The target is protease synthase and sporulation negative regulatory protein pai 1 from Companilactobacillus. Its binding site combines helices, strands and loops, with aromatic side chains lying among charged ones. The binder is a three-helix miniprotein of 77 residues. All structures and binding effects here are computed by a model, not measured.

Target sequence: MVGVVMEDMKIHRCTIEDLKSLQEISRQTFAETFGPYNTDEHIKEYLERSYNDEVLGSELRESNSEFYFLMFDGKPVAYLKLNFGMNTLGYDAEEGNMELQRIYVLKEYYRHGFGKILFDKAVQEARDKKRTSICLGVWEHNDRALSFYTSMGFKKVSSHIFHMGDKPQTDYVLNMELN

Starting design: EEEDEKMVKPLFELVKDLKEEKKKGGGEEEQEELFKFVQRLADRFHIFLVLLLDDDDDDDELVEKIEKIRFALFQLV

In silico complex, binder last:
């Protein structure tokens, strides 16, 4: 069942003026996964390193990246990050490729269709900007994700080895052609 | 279930190995690579998680395993 209430929902293209809100939702969506099982110090250190003003401000100012909020009841409850012209996958993509890098949803709003709405926004944005394809990454051991994305029309087109010393890890690059 | 075991077990082994390397005093560059790896996987899992939860294929057991994976990744950083 889709539990979406449409009357108070809007998609907002972020600008640098949204830096504080982006920081807050990014921190919250990450921290919610780790709950009471982690020390406050450990979580604070990670959040400060990953979601500080300099990091997110730089990402917001990137000319080849775009952030969007899903606004519900007047506040951001999910966010989307798209990349154009390049990707974080080490994939030698065609000029017309767009990367879907992030979709994050506040835990309170899981199962409301908000992830699907942002995915559909990504597809629509790619079409509006005349992109030819959308790519995303899947860790090689996540067979459920591979099957899931294949059913949506994605196909594996490449793999990228991410080196951590002598512990190579493989990301599969999945790509969906747009009509 | 078998698909879940294929995902969880390799990750826990990787996390175990990487924690041992971290304790051996890995350099600043290796710690940065580990941090970036954790961020990368967190991004990948969250897209999958929220799209899966919005689909009718709602599997609470799989969701719990994904959350355990994200918790294990966080222990690396």
């Amino acid at each position: 069942m889709v539990g979406v209430v449409m009357e108070d929902m809007k998609i907002h293209r972020c600008t640098i003026e949204d830096l504080k809100s982006l920081q807050e939702i990014s921190r919250q969506t990450f921290a919610e996964t780790f709950g009471p099982y982690n020390t406050d110090e450990h979580i604070k250190e990670y959040l400060e390193r990953s979601y500080n003003d300099e990091v997110l401000g730089s990402e917001l100012r990137e000319s080849n990246s775009e952030f969007y909020f899903l606004m519900f009841d007047g506040k951001p409850v999910a966010y989307l990050k798209l990349n154009f012209g390049m990707n974080t996958l080490g994939y030698d993509a065609e000029e017309g490729n767009m990367e879907l890098q992030r979709i994050y949803v506040l835990k309170e709003y899981y199962r409301h269709g908000f992830g699907k709405i942002l995915f559909d926004k990504a597809v629509q944005e790619a079409r509006d900007k005349k992109r030819t394809s959308i790519c995303l990454g899947v860790w090689e051991h996540n067979d459920r994700a591979l099957s899931f994305y294949t059913s949506m029309g994605f196909k594996k087109v490449s793999s990228h080895i991410f080196h951590m010393g002598d512990k190579p890890q493989t990301d599969y690059v999945l790509n969906m052609e747009l009509n | 279930e078998e698909e879940d075991e294929k995902m969880v077990k390799p990750l826990f082994e990787l996390v175990k190995d990487l924690k041992e390397e971290k304790k051996k005093g890995g350099g600043e560059e290796e710690q940065e690579e580990l941090f970036k790896f954790v961020q990368r996987l967190a991004d990948r899992f969250h897209i999958f998680l929220v799209l899966l939860l919005d689909d009718d294929d709602d599997d609470d057991e799989l969701v719990e395993k994904i959350e355990k994976i994200r918790f294990a990744l966080f222990q690396l950083v």

Each candidate makes a few replacements in the working design, the best binder so far, which is initially the starting design. Replaced residues always belong to the binder, and the residues they contact belong to the target.

## Candidate 1

The replacements are Phe48→Val and Asp54→Gln in helix 2, and Asp58→Tyr in the following loop. Phe48 rests against the target's Arg144, Ala145 and Phe148, Asp54 hydrogen-bonds to the backbone from Gly113 to Lys116, and Asp58 pairs with Arg111.

The takeaway is that predicted binding deteriorates, so the working design stays. Val48 reaches only Ala145 and Tyr149, Gln54 loses the backbone bonds, and Tyr58 lies against Arg111 without a charge. Any of these losses could contribute.

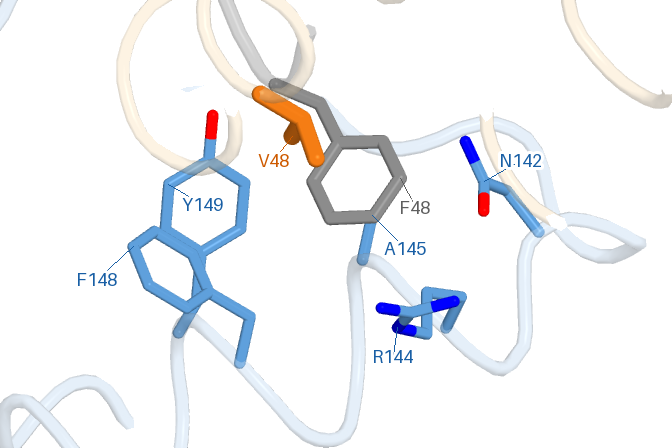
Phe48→Val near the target's Arg144, Ala145 and Phe148, with the old side chain gray, the new one orange and target residues blue. The close-ups each come from a single predicted structure, whose polar contacts are dashed; the text counts only contacts that most of the models share.

## Candidate 2

Asp54→Gln returns with Phe71→Trp and Phe74→Tyr in helix 3. Both phenylalanines touch the target's Phe34 and Asn38, and Phe74 also meets Phe30, His42, Ile43 and Tyr46.

Applied to the working design, the set is predicted to be binding-neutral and is not kept. Trp71 touches only Tyr37, while Tyr74 hydrogen-bonds to Asp40. Gln54 again loses the backbone bonds, so they may be dispensable or compensated here.

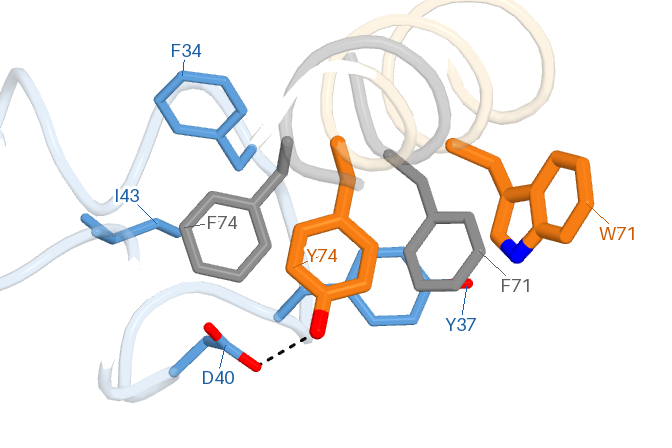
Phe74→Tyr and Phe71→Trp near the target's Phe34, Tyr37 and Asp40, with the old binder laid onto the new pose.

## Candidate 3

Leu49→Met alters a helix 2 contact with the target's Tyr110. Arg70→Ala removes a helix 3 side chain that hydrogen-bonds to Thr33 and leans on Phe34.

The computed verdict is stabilizing, and this becomes the working design. Met49 keeps Tyr110, and Ala70 still touches Thr33 and Phe34. Shedding a long, charged side chain may ease packing beside an aromatic ring, but neither replacement is tested alone.

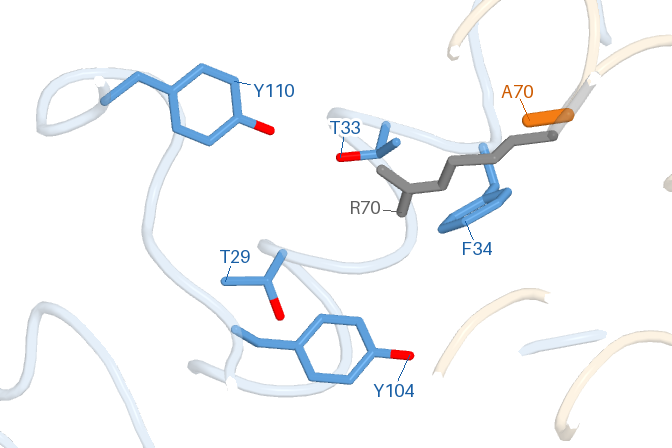
Arg70→Ala near the target's Thr33 and Phe34.

## Candidate 4

Helix 2 receives Glu33→Asp, Phe48→Asp and Leu51→Ala. Glu33 hydrogen-bonds to the backbone of the target's Gly165, while Phe48 and Leu51 share Phe148, with Leu51 also touching Gly115 and Phe119.

The predicted outcome is a greatly destabilized complex, and the candidate is dropped. The model cannot place this binder reliably. Putting a charge into a hydrophobic patch while shrinking its neighbor is a plausible cause.

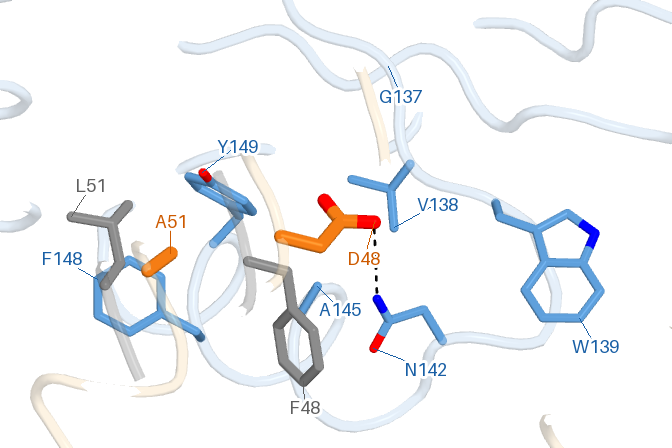
Phe48→Asp and Leu51→Ala with the target's Ala145, Phe148 and Tyr149.

## Candidate 5

Leu18→Tyr in helix 1 accompanies Arg40→Ile and Leu52→Tyr in helix 2. Leu18 touches the target's Met164 and Lys167, Arg40 meets Phe162 and hydrogen-bonds to the Thr88 backbone, and Leu52 contacts Phe148.

With these in place, predicted binding is weaker than for the working design, which stays. Tyr18 loses Lys167, and Ile40 keeps Phe162 but cannot form the hydrogen bond. Tyr52 gains one to Arg144, apparently too little to compensate.

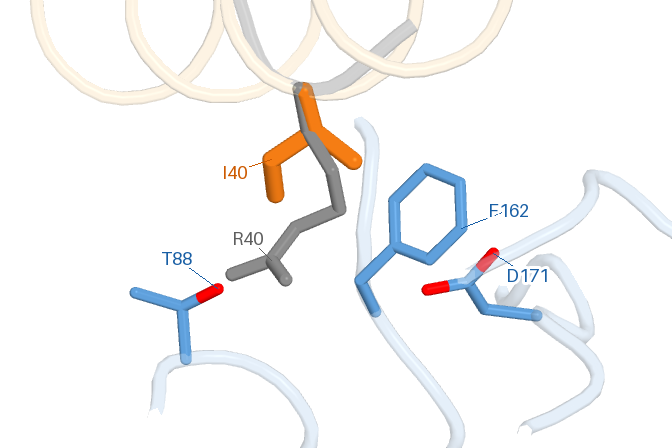
Arg40→Ile near the target's Thr88, Phe162 and Asp171.

## Candidate 6

The replacements are Phe45→His in helix 2 and Asp59→Glu in the loop. Phe45 only grazes the target's Trp139 and Asn142, while Asp59 pairs with Arg144 and makes a backbone hydrogen bond with Arg111.

Against the working design, this pair is predicted to be far weaker and is discarded. No reliable bound arrangement emerges. The modest original contacts do not explain so large a loss, though Phe45 might support the binder's own fold.

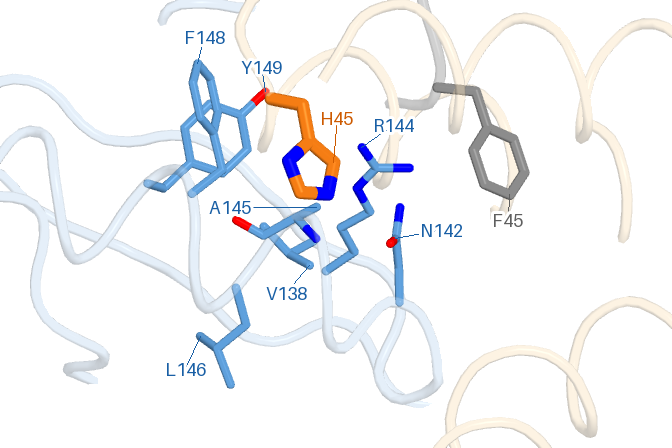
Phe45→His near the target's Asn142, Arg144 and Ala145, with the variant laid onto the earlier design's pose.

## Candidate 7

Ala42→Phe and Leu53→Met in helix 2 come with Asp57→Gly in the loop. Ala42 faces the target's Phe30 and Phe34, Leu53 touches Tyr110 and Arg111, and Asp57 has no lasting contact.

Here the takeaway is that predicted binding improves, and all three are carried forward. Phe42 extends to Tyr46, probably filling space among the aromatic rings. Met53 keeps the same partners, and flexible Gly57 makes a backbone hydrogen bond with Arg111. The gain belongs to the set.

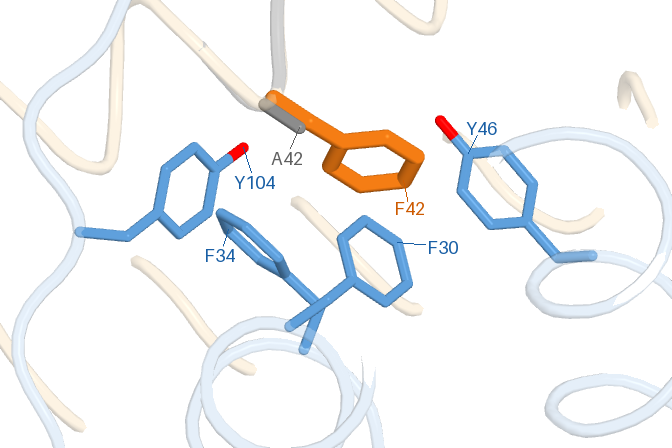
Ala42→Phe among the target's Phe30, Phe34 and Tyr46.

## Candidate 8

Asp17→Gln changes a helix 1 residue with no stable contact. Phe37→Arg replaces a helix 2 ring lying against the target's Phe162 and Gln169.

Applied to the working design, the pair is predicted to disfavor binding and is set aside. Gln17 hydrogen-bonds to Gln169 and nearby backbone. Arg37 forms a salt bridge with Asp171, but the binder's Arg40 loses its own, so the bridge may merely have changed hands.

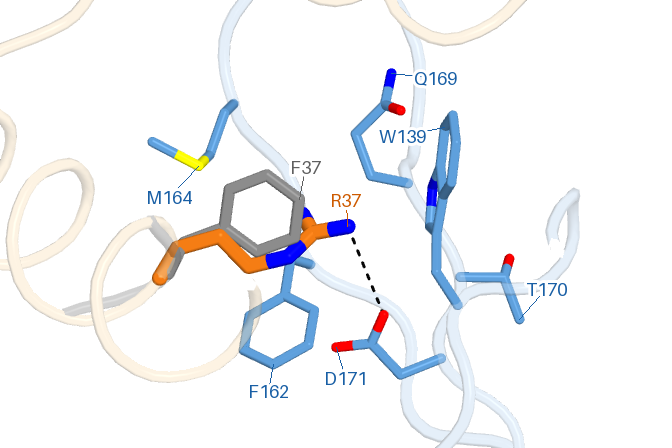
Phe37→Arg near the target's Phe162, Gln169 and Asp171.

## Candidate 9

Asp58→Glu in the loop joins Ile69→Met and Phe74→Ala in helix 3. Only Phe74 has persistent contacts, with the target's Phe30, Asn38, His42, Ile43 and Tyr46.

The modelled verdict is stabilizing, making this the working design. Glu58 and Met69 just brush Arg111 and Asn142, respectively. Ala74 settles against Phe34 and Tyr37, with a backbone hydrogen bond to Asn38. With Phe42 now occupying the same aromatic patch, a smaller residue may let helix 3 sit better, though its effect is not isolated.

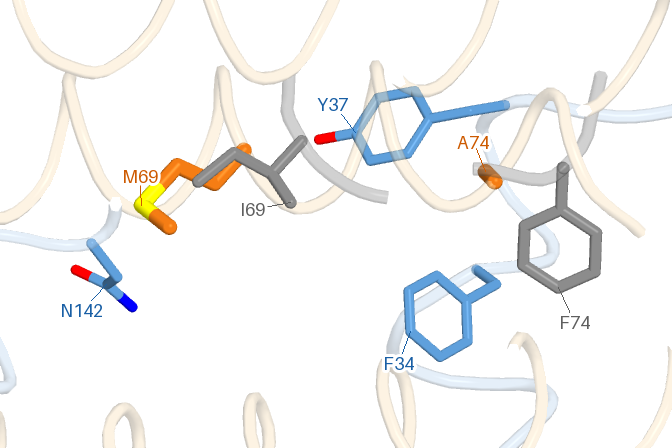
Phe74→Ala and Ile69→Met near the target's Phe34, Tyr37 and Asn142, with the old binder laid onto the new pose.

## Candidate 10

Helix 2 takes Phe48→Gln and Met53→Thr. Phe48 covers the target's Arg144, Ala145 and Phe148, and Met53 lies along Tyr110 and Arg111.

The expected outcome is a much less stable complex, so neither is kept. Gln48 hydrogen-bonds to Asn142 but loses Arg144 and Phe148, and Thr53 no longer reaches Tyr110. A polar bond seems a poor exchange for this packing.

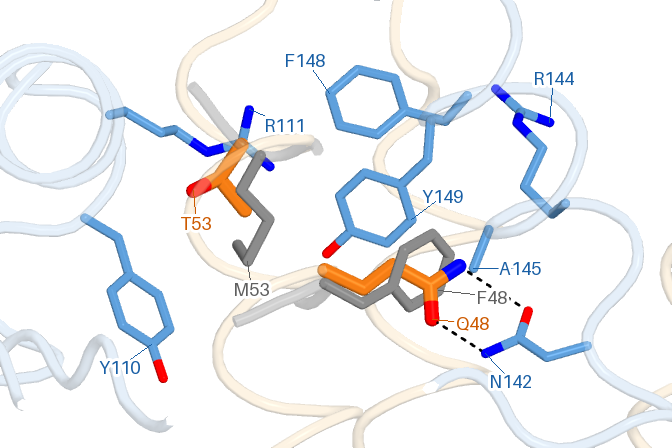
Phe48→Gln and Met53→Thr near the target's Tyr110, Arg111, Asn142 and Phe148.

## Candidate 11

Asp17→Gln is paired with Val77→Leu at the binder's C-terminus. Asp17 now forms a salt bridge with the target's Lys167, and Val77 touches Phe30, His42, Ile43 and Tyr46.

With both in place, predicted binding is about the same, and the working design stays. Gln17 trades the bridge for hydrogen bonds to Gln169 and the Lys167 backbone, while Leu77 swaps His42 for Asn38. Both look like even exchanges.

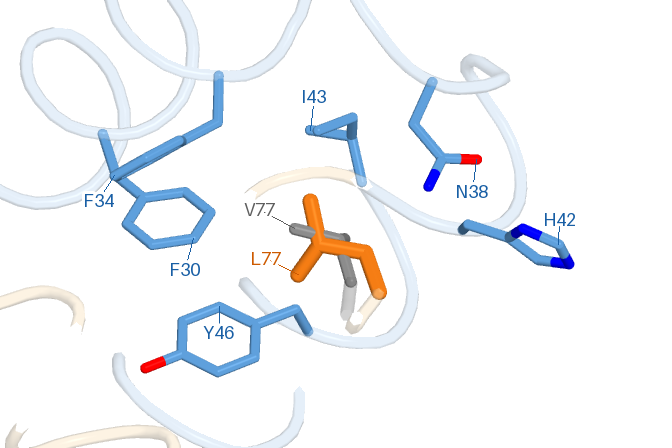
Val77→Leu near the target's Phe30, Asn38, His42 and Tyr46.

## Candidate 12

Val77→Leu recurs with Asp4→Asn and Leu18→Ile in helix 1. Asp4 has no regular partner, and Leu18 touches the target's Met164.

Compared with the working design, the set is predicted to be equivalent and is not adopted. Asn4 stays free, Ile18 keeps Met164, and Leu77 shifts as before. These conservative replacements probably change too little to matter.

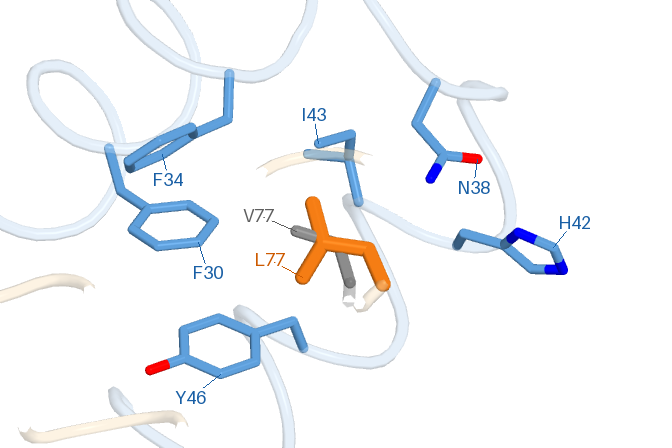
Val77→Leu beside the target's Phe30, Ile43 and Tyr46.

## Candidate 13

The replacements are His46→Met in helix 2 and Phe71→Lys in helix 3. His46 touches the target's Phe34 and Tyr104 and hydrogen-bonds to Thr33, while Phe71 meets Tyr37.

The takeaway is that predicted binding holds steady, leaving the working design unaltered. Met46 preserves the packing without the hydrogen bond, and Lys71 still meets Tyr37. Neither position appears to need a ring.

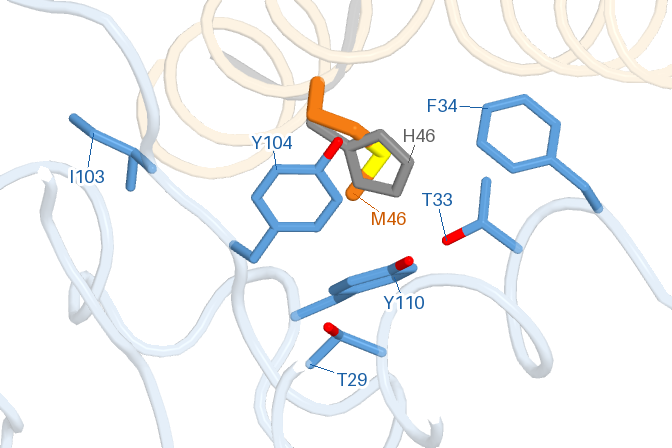
His46→Met near the target's Thr33, Phe34 and Tyr104.

## Candidate 14

Met7→Ile and Pro10→Leu in helix 1 accompany Val77→Leu. Met7 touches the target's Arg144, and Pro10 touches His141.

Applied to the working design, these are computed to be binding-neutral and are left behind. Ile7 adds Asn142, Leu10 adds Trp139, and Leu77 again reaches Asn38. Extra contacts at the rim seem to bring little.

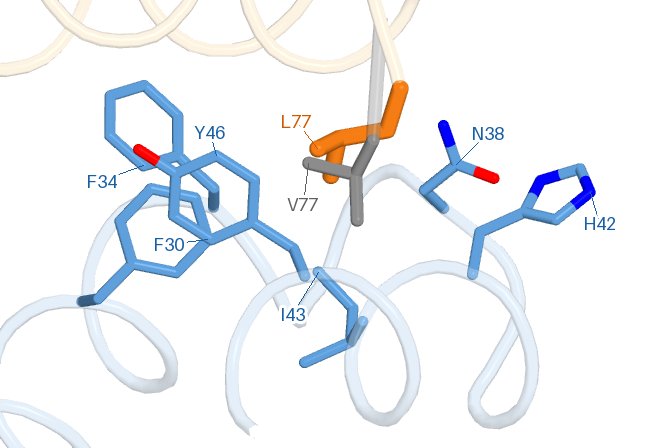
Val77→Leu with the target's Phe30, Asn38 and Ile43.

## Candidate 15

Phe37→Arg and Phe71→Lys are combined. The old rings contact the target's Phe162 and Gln169, and its Tyr37, respectively.

The predicted verdict is neutral, and the working design stands. Lys71 keeps Tyr37, while Arg37 retains Phe162, hydrogen-bonds to Gln169 and pairs with Asp171. Arginine's effect here may depend on context, since candidate 8 had a different background and accompanying replacement.

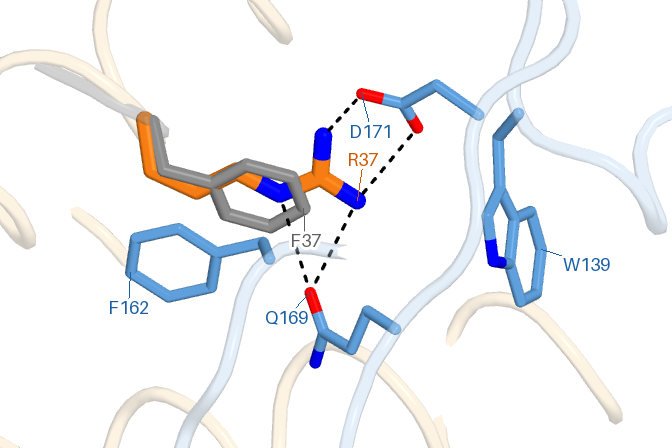
Phe37→Arg beside the target's Phe162, Gln169 and Asp171.

## Candidate 16

Asp43→Pro and Phe48→Thr in helix 2 join Val77→Leu. Asp43 pairs with the target's Arg102 and hydrogen-bonds to Tyr104, while Phe48 occupies its patch beside Phe148.

The computed outcome is a severely destabilized complex, and the set is rejected. Pro43 loses both polar interactions and may distort the helix. Thr48 hydrogen-bonds to Tyr149 but loses Arg144 and Phe148. Leu77, tolerated elsewhere, is the least likely cause.

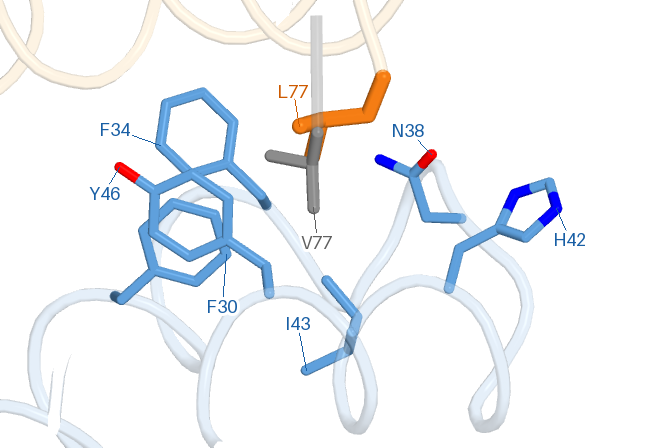
Val77→Leu near the target's Phe30, Phe34, Asn38 and Tyr46.

## Candidate 17

Asp17→Gln comes with Arg44→Gln in helix 2 and Asp56→Tyr in the loop. Asp17 and Arg44 pair with the target's Lys167 and Asp171, respectively, and Asp56 has no consistent contact.

With these in place, expected binding matches that of the working design, which is retained. Gln17 again makes hydrogen bonds, Gln44 bonds to the Trp139 backbone, and Tyr56 reaches Phe148. These contacts may offset the lost salt bridges.

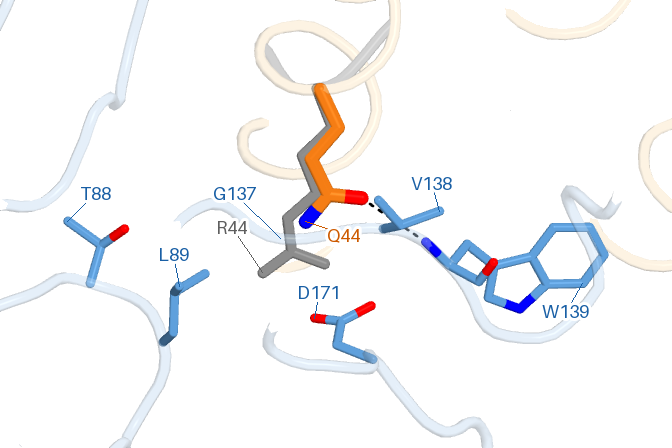
Arg44→Gln near the target's Gly137, Val138, Trp139 and Asp171.

## Candidate 18

Helix 2 receives Phe37→Tyr and Leu51→Phe. Phe37 touches the target's Phe162 and Gln169, and Leu51 sits against Gly115, Phe119 and Phe148.

Against the working design, the pair is predicted to be equivalent and is not kept. Tyr37 hydrogen-bonds to Asp171, and Phe51 adds Ile103 and Tyr149. However, the binder's Phe48 loses Phe148, suggesting that the larger ring redistributes packing without improving it.

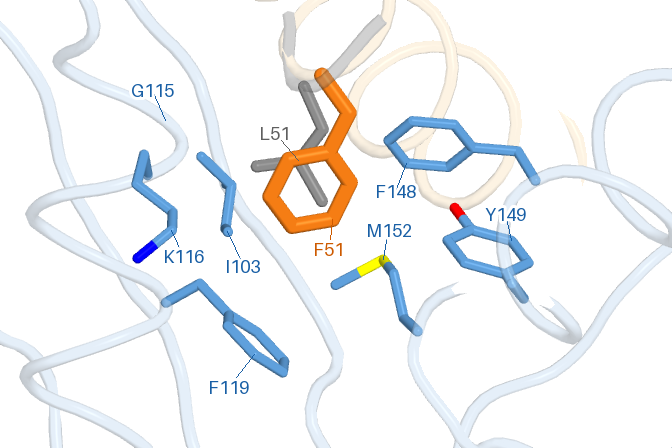
Leu51→Phe among the target's Ile103, Phe119, Phe148 and Tyr149.

## What this target wants

The best design is candidate 9, predicted to bind far better than the starting design, with a confidently modelled interface. It carries Ala42→Phe, Leu49→Met, Leu53→Met, Asp57→Gly, Asp58→Glu, Ile69→Met, Arg70→Ala and Phe74→Ala.

Final design: EEEDEKMVKPLFELVKDLKEEKKKGGGEEEQEELFKFVQRLFDRFHIFMVLLMDDDGEDDELVEKIEKMAFALAQLV

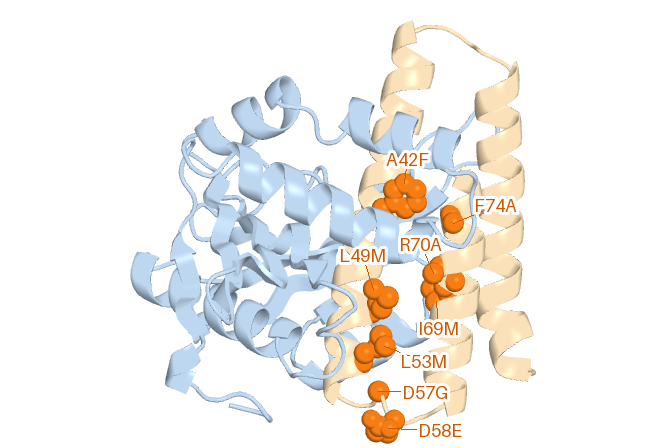
The final complex, with the target pale blue, the binder pale orange and side chains that differ from the start as orange spheres.

The predictions favor a hydrophobic face on helix 2. The binder's Phe48 and a large nonpolar residue at 51 cover the patch around the target's Phe148. Its Phe42 fits among the target's Phe30, Phe34 and Tyr46, and methionines at 49 and 53 lie against Tyr110. On helix 3, the favored sets place alanine at 70 and 74, near the target's Phe34 and Tyr37.

Among polar contacts, the best design keeps the binder's Asp43 paired with the target's Arg102, and Asp54 against the backbone around Gly113, although one candidate loses the latter without net cost. Binder positions 17, 44, 46, 71 and 77 tolerate the alternatives tried.

The predictions disfavor every set that puts a smaller or polar residue at binder position 48. They also caution against alanine at 51, threonine at 53, proline at 43 and the pairing of His45 with Glu59, though none is tested alone. Overall, they favor preserving the central hydrophobic packing over adding hydrogen bonds around it.